# Designing a minibinder against an IS200-like transposase domain

The binder covers a stretch of β-sheet and a neighboring helix on an IS200-like transposase domain protein from Desulfobacterales. This surface mixes aliphatic and aromatic side chains with histidines and glutamates, and exposes a strand edge for backbone pairing.

Target: MKYERALALQKLGRDPEGIHVQLKYHLAWNVRHRMSVFNPINDFISFAHDAFLLCSEKVNGFVELLYLAPDHVHLYIESDGELSVEEIIRRVKRFSNNAILEKYSFLREKLVKDTEIWDEAYFVETVG

Starting binder, 63 residues: MTLEELVARLLSESGPGDLFIFRYRDEDGEVVEIQISASPDDPEDYALFIELIRASYAPLRRR

Structure prediction before any mutation:
């Protein structure tokens, strides 16, 4: 979690010797065709949550908020600025897609000719 | 927009039983993870969630 005031800065060691870049993004995107795949009625949603939280490691970021709606996702993620937001999204989509489809391969039938869970579009806004 | 403002917006758009995962690092650097169900019938959970967010943004000097 990013504190802009005293406690977070003390713990994170605000370092005047280096560039200290902390960017925060609200990211969101849909499941293709607005399919409702994240229902809370089974262990599927718990696995999907874990996949998204592990994605932060693939982008060297920190997820502060994850909300999986039935047909879309919201992610509030802290970044050190080394990756563009487009690359962050590409990696998170790729990892989560592969993890979910590997375990729940039946979703491939619902995707018809598509090979991915996620729609190509995304929403980004900076936050702070 | 702050994280608190984002959470308030998303809670207003969420359905019953939707889950939110909030994560922060404590004073020792350990990740604390809180899972909160979006429930219009439990305003105490919402108030607690907001208080946790505010505490995360508070200045070091607290009393």
């Amino acid at each position: 979690m990013k504190y802009e005031r005293a406690l977070a800065l003390q713990k994170l060691g605000r370092d005047p010797e280096g560039i200290h870049v902390q960017l925060k993004y609200h990211l969101a995107w849909n499941v293709r065709h607005r399919m409702s795949v994240f229902n809370p009625i089974n262990d599927f949603i718990s696995f999907a949550h874990d996949a998204f939280l592990l994605c932060s490691e693939k982008v060297n970021g920190f997820v502060e908020l994850l909300y999986l709606a039935p047909d879309h996702v919201h992610l509030y993620i802290e970044s050190d600025g080394e990756l563009s937001v487009e690359e962050i999204i590409r990696r998170v989509k790729r990892f989560s897609n592969n993890a979910i489809l590997e375990k729940y391969s039946f979703l491939r039938e619902k995707l018809v000719k598509d090979t991915e869970i996620w729609d190509e579009a995304y929403f980004v806004e900076t936050v702070g | 927009m702050t994280l608190e403002e984002l959470v308030a917006r998303l809670l207003s758009e969420s359905g019953p039983g939707d889950l939110f995962i909030f994560r922060y690092r404590d004073e020792d650097g350990e990740v604390v993870e809180i899972q909160i169900s979006a429930s219009p019938d439990d305003p105490e959970d919402y108030a607690l969630f907001i208080e946790l967010i505010r505490a995360s943004y508070a200045p070091l000097r607290r009393r």

All structures and binding outcomes here are computed, not measured. Each variant makes one swap in the running best and is compared with it.

## 1. E to Q at position 27

Binder E27 sits in a loop with no stable target contact. The swap is modeled to leave binding essentially unaffected, so the running best stays. The binder repositions, but Q27 only grazes target L7, suggesting that this charge matters little.

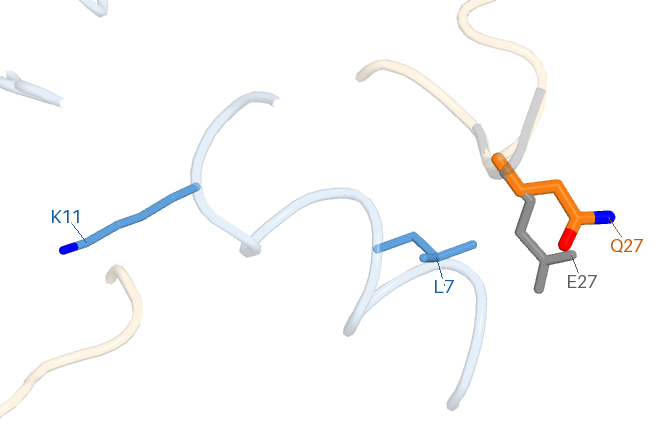
E to Q at position 27 near target L7 and K11, with the old side chain gray, the new one orange and target residues blue. The close-ups each come from a single predicted structure, whose polar contacts are dashed; the text follows the consensus of the predictions, so the two can differ.

## 2. L to Q at position 60

Binder L60, in a loop near the C-terminus, also lacks a lasting target contact. With glutamine here, binding is expected to increase, and this becomes the running best.

Q60 makes no lasting contact either, but the binder settles differently. Its V7 now meets target L65 and its E33 hydrogen-bonds to target H49, while M1 eases off target E125 and L19 leaves H49. The benefit is probably indirect.

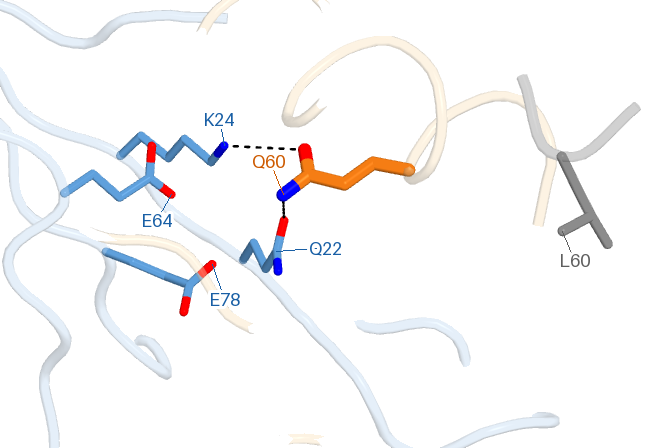
L to Q at position 60, old binder overlaid on the new pose, with target Q22, K24, E64 and E78.

## 3. M to W at position 1

The binder's terminal M1 just brushes target E125 and V127. In this model, tryptophan leaves the binder much worse at binding, and is dropped. W1 lies against E125, but the binder's V7 loses target L65 and its E33 loses the bond to target H49. The bulky ring may gain its contact at the expense of more useful ones.

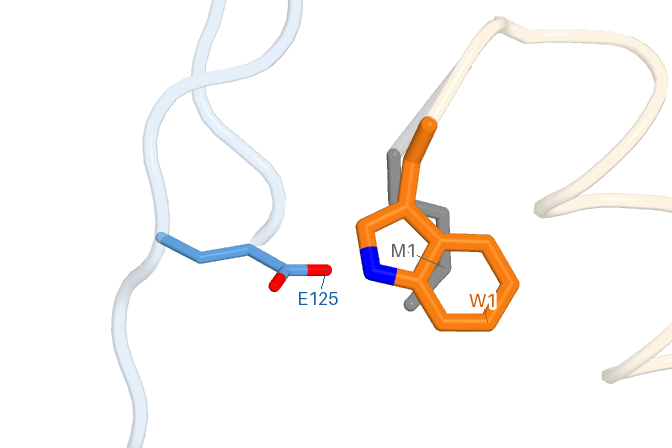
M to W at position 1, with target E125.

## 4. I to V at position 21

Binder I21, in the first strand, rests against target L66 and shares a backbone hydrogen bond with it. When you put valine here, predicted affinity holds, and the running best is unchanged. V21 keeps both interactions, so a smaller β-branched, strand-friendly side chain seems sufficient.

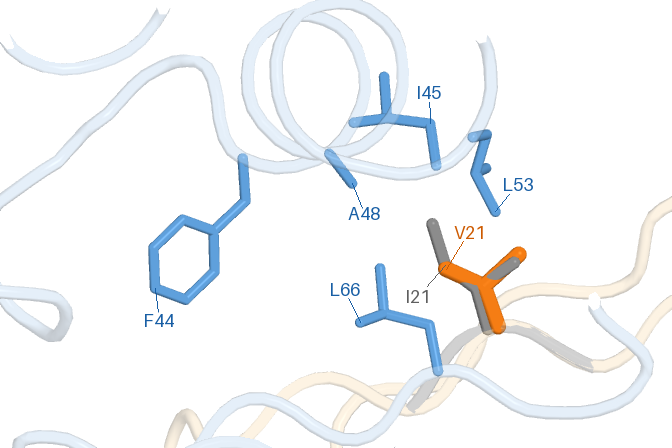
I to V at position 21, with target F44, I45, A48, L53 and L66.

## 5. Q to D at position 35

Binder Q35, in the second strand, leans on target I45. Aspartate makes the binder bind worse in the prediction, so glutamine stays. D35 holds no target contact, and as the binder moves, its L19 replaces I21 against target L66. A short, charged side chain is probably poor cover for an isoleucine.

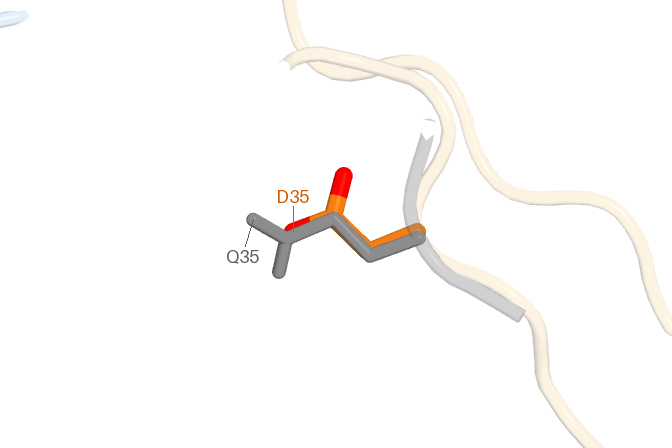
Q to D at position 35, old binder overlaid on the new pose.

## 6. E to D at position 33

Binder E33, also in the second strand, lies against target H49 and hydrogen-bonds to it. The modeled swap appears to impair binding severely and is discarded.

D33 only skims target L53. The binder shifts, gaining contacts that include a salt bridge from its R9 to target E125, but its first helix loses contacts with target L65 and Y67. Aspartate keeps the charge but, one methylene shorter, apparently cannot reach the histidine.

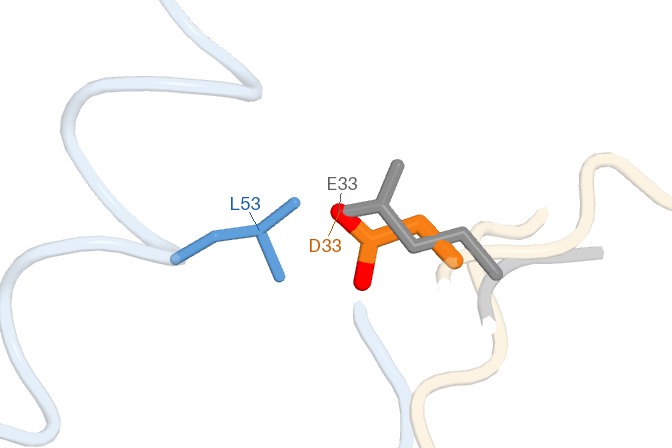
E to D at position 33, old binder overlaid on the new pose, with target L53.

## 7. F to Y at position 49

Binder F49, in the second helix, has only glancing contact with target L65. With tyrosine, binding is expected to stay level with the running best, which is retained. Y49 has no stable target contact. The binder shifts so that its F22 meets L65 in place of L3 and V7, while its M1 reaches target H26 and E125. These changes may roughly cancel.

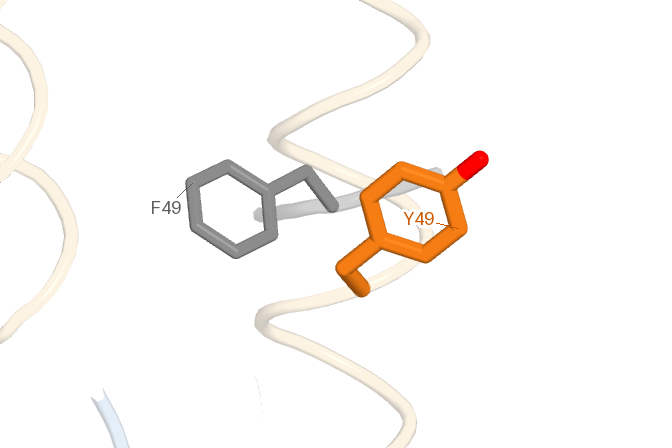
F to Y at position 49, old binder overlaid on the new pose.

## 8. R to H at position 23

Binder R23, in the first strand, lies across target L53 and F62. Its side chain hydrogen-bonds to the backbone of target V63, and its backbone pairs with target E64. Histidine leaves the modeled binder far worse at binding, so arginine stays.

H23 keeps the packing and strand pairing but loses the V63 bond, which likely needs arginine's reach. Binder V7 also leaves target L65, and a salt bridge gained between binder R9 and target E125 does not compensate.

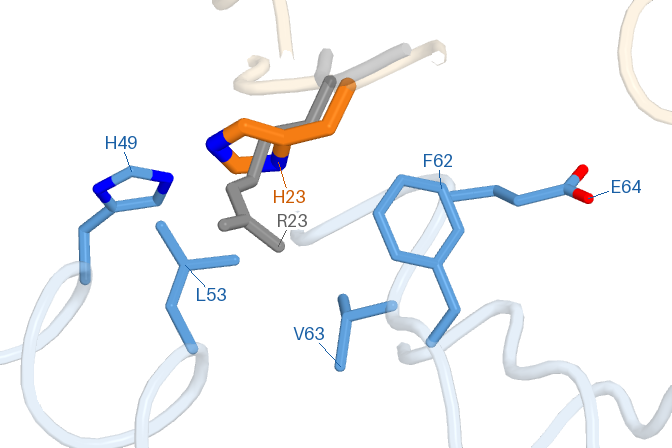
R to H at position 23, with target H49, L53, F62, V63 and E64.

## 9. S to L at position 37

Binder S37, in the second strand, has no persistent target contact. When you put leucine here, predicted affinity rises sharply, giving a new running best. L37 has no persistent contact either, so the contacts don't explain the gain. Leucine might stabilize the binder's own sheet, but that is a guess.

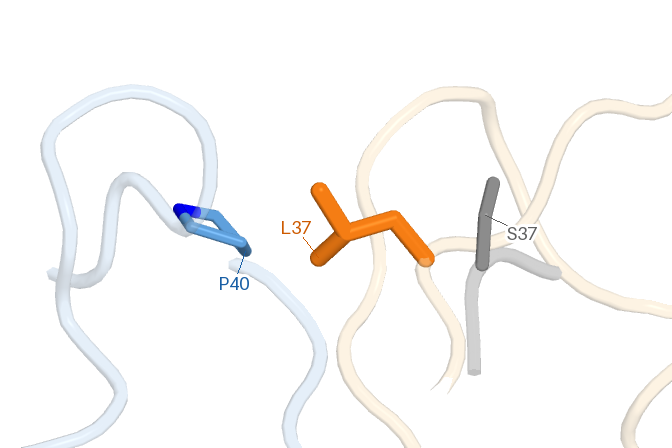
S to L at position 37, with target P40.

## 10. L to R at position 19

Binder L19, in the first strand, nestles against target I45 and pairs through its backbone with target L68. Arginine is predicted to make the binder bind much worse, and is not kept.

R19 hydrogen-bonds to target S46 but gives up both original interactions. The binder moves, also separating its D18, E33 and Q35 from target A69, H49 and I45, respectively. A long, charged side chain seems ill suited to this hydrophobic patch.

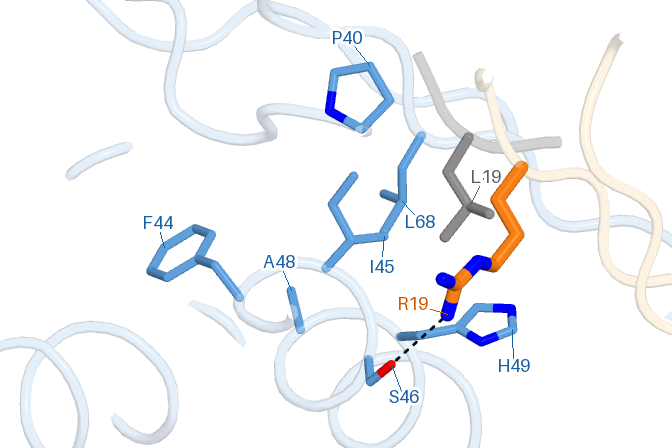
L to R at position 19, with target residues including F44, I45, S46 and L68.

## 11. L to M at position 3

Binder L3, in the first helix, sits against target L65 and Y76, and its backbone hydrogen-bonds to Y76. Modeling methionine here appears to impair binding, so leucine remains. M3 keeps the packing and adds target E64, while binder L6 gains L65, but the hydrogen bond disappears. Branched leucine may seat the start of the helix more precisely than flexible methionine.

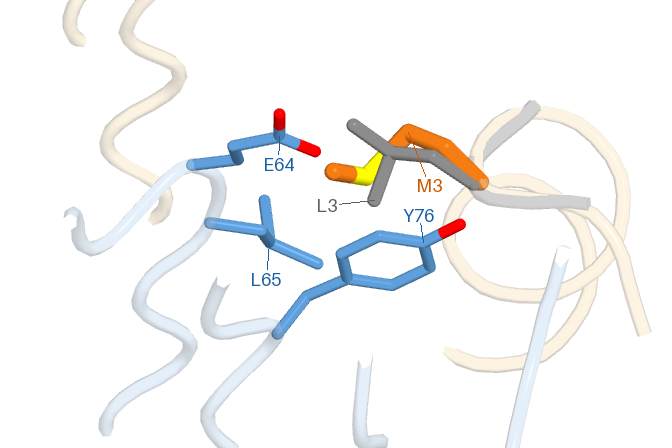
L to M at position 3, with target E64, L65 and Y76.

## 12. V to L at position 7

Binder V7, one helical turn along, rests on target L65. With leucine, binding is expected to fall far below the running best, so valine stays. Although larger, L7 hardly reaches L65, and binder D18 loses target A69. The site probably needs valine's compact shape more than extra hydrophobic bulk.

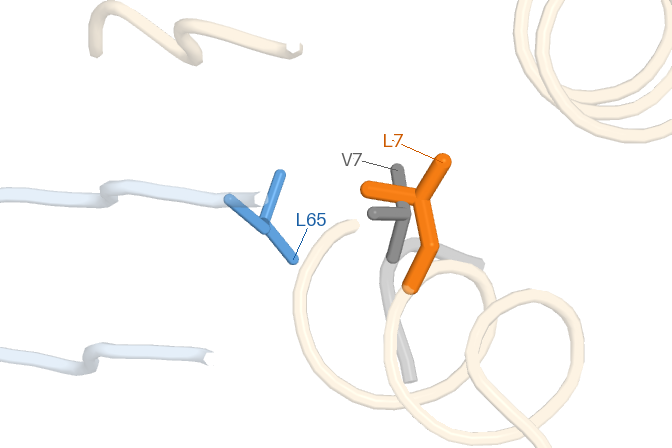
V to L at position 7, with target L65.

## 13. E to V at position 33

Binder E33 still hydrogen-bonds to target H49 in the running best. In this model, valine leaves the binder much worse at binding and is set aside. V33 makes no stable target contact. The binder slides, bringing its L19 and I21 against H49, while L19 loses target I45 and its backbone bond to target L68. The glutamate may help keep the strands aligned.

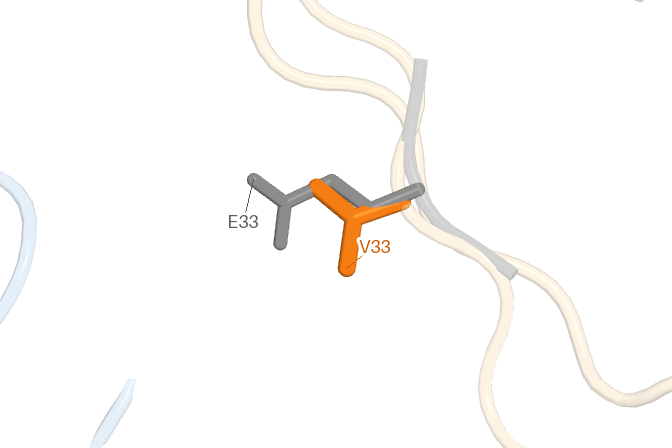
E to V at position 33, old binder overlaid on the new pose.

## 14. Y to E at position 57

Binder Y57, in the second helix, hydrogen-bonds to target E64. When you put glutamate here, predicted affinity is about the same, and the running best keeps tyrosine. E57 holds no target contact, so the lost bond seems to contribute little, perhaps because water can replace it.

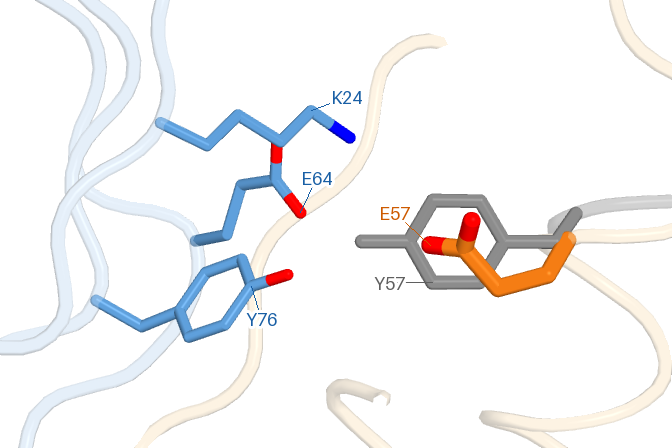
Y to E at position 57, with target K24, E64 and Y76.

## 15. E to I at position 33

This swap replaces binder E33, the hydrogen-bond partner of target H49, with a larger hydrophobe than valine. It makes the binder bind far worse in the prediction and is dropped. I33 finds no lasting contact. Binder L19 and I21 again move onto H49, while D18 loses target A69 and Q35 loses target I45. As with aspartate and valine, the likely problem is the missing bond to histidine.

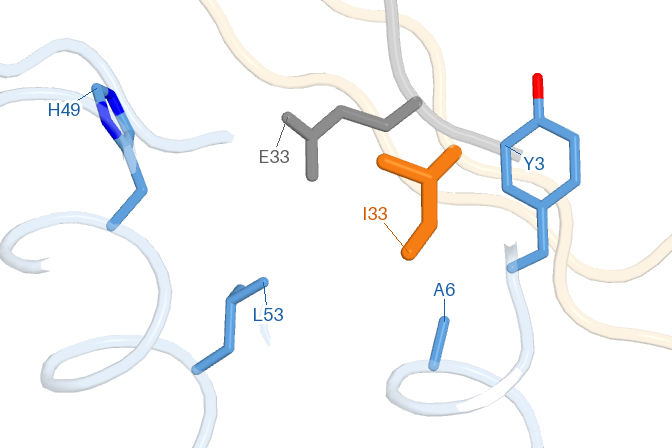
E to I at position 33, old binder overlaid on the new pose, with target Y3, A6, H49 and L53.

## 16. T to S at position 2

Binder T2, just before the first helix, lightly touches target Y76. The modeled swap appears to enhance binding, and becomes the running best. S2 touches Y76 just as lightly, so the contacts offer no explanation. Both residues can cap a helix, and serine may simply fit this spot more easily.

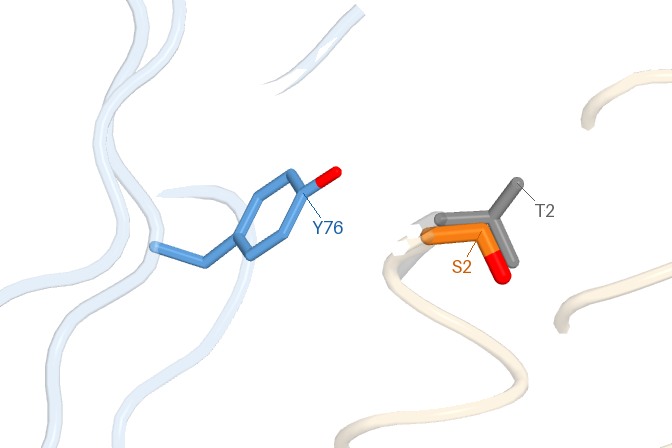
T to S at position 2, with target Y76.

## The final design and what the target wants

The best design overall carries L to Q at position 60, S to L at position 37 and T to S at position 2. Its modeled interface is confident, and it is predicted to bind far better than the start.

Final binder: MSLEELVARLLSESGPGDLFIFRYRDEDGEVVEIQILASPDDPEDYALFIELIRASYAPQRRR

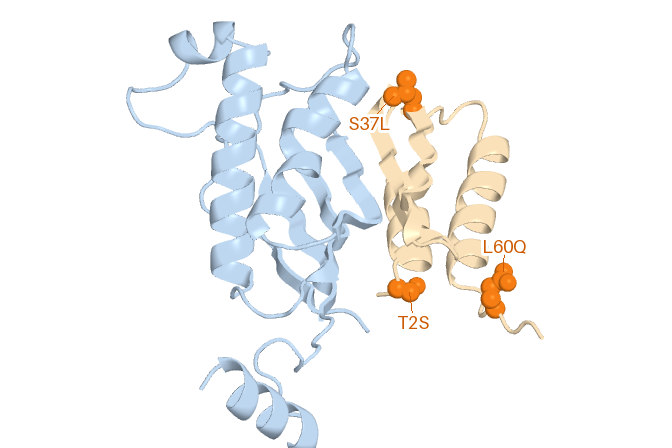
The final complex, with the target pale blue, the binder pale orange and side chains that differ from the start as orange spheres.

None of the retained swaps makes a firm target contact, so positions outside the direct interface are worth exploring.

Within the interface, the predictions favor a binder strand whose positions 19, 21 and 23 pair with the backbone of target L68, L66 and E64. They favor leucine at 19 against target F44 and I45, isoleucine or valine at 21, and arginine at 23 to reach the backbone of target V63. On the next strand, they favor glutamate at 33 for target H49 and glutamine at 35 over I45.

In the first helix, the models prefer leucine at 3 and compact valine at 7 against target L65. Binder L6, L10, D18 and F20 contact the patch around target H26, Y67, H74 and Y76, but are untested. Positions 27, 49 and 57 tolerate the swaps tried.

The predictions argue against tryptophan at position 1, reshaping the side chains at 3 and 7, placing charge against target I45, and shortening or removing the polar side chains at 23 and 33.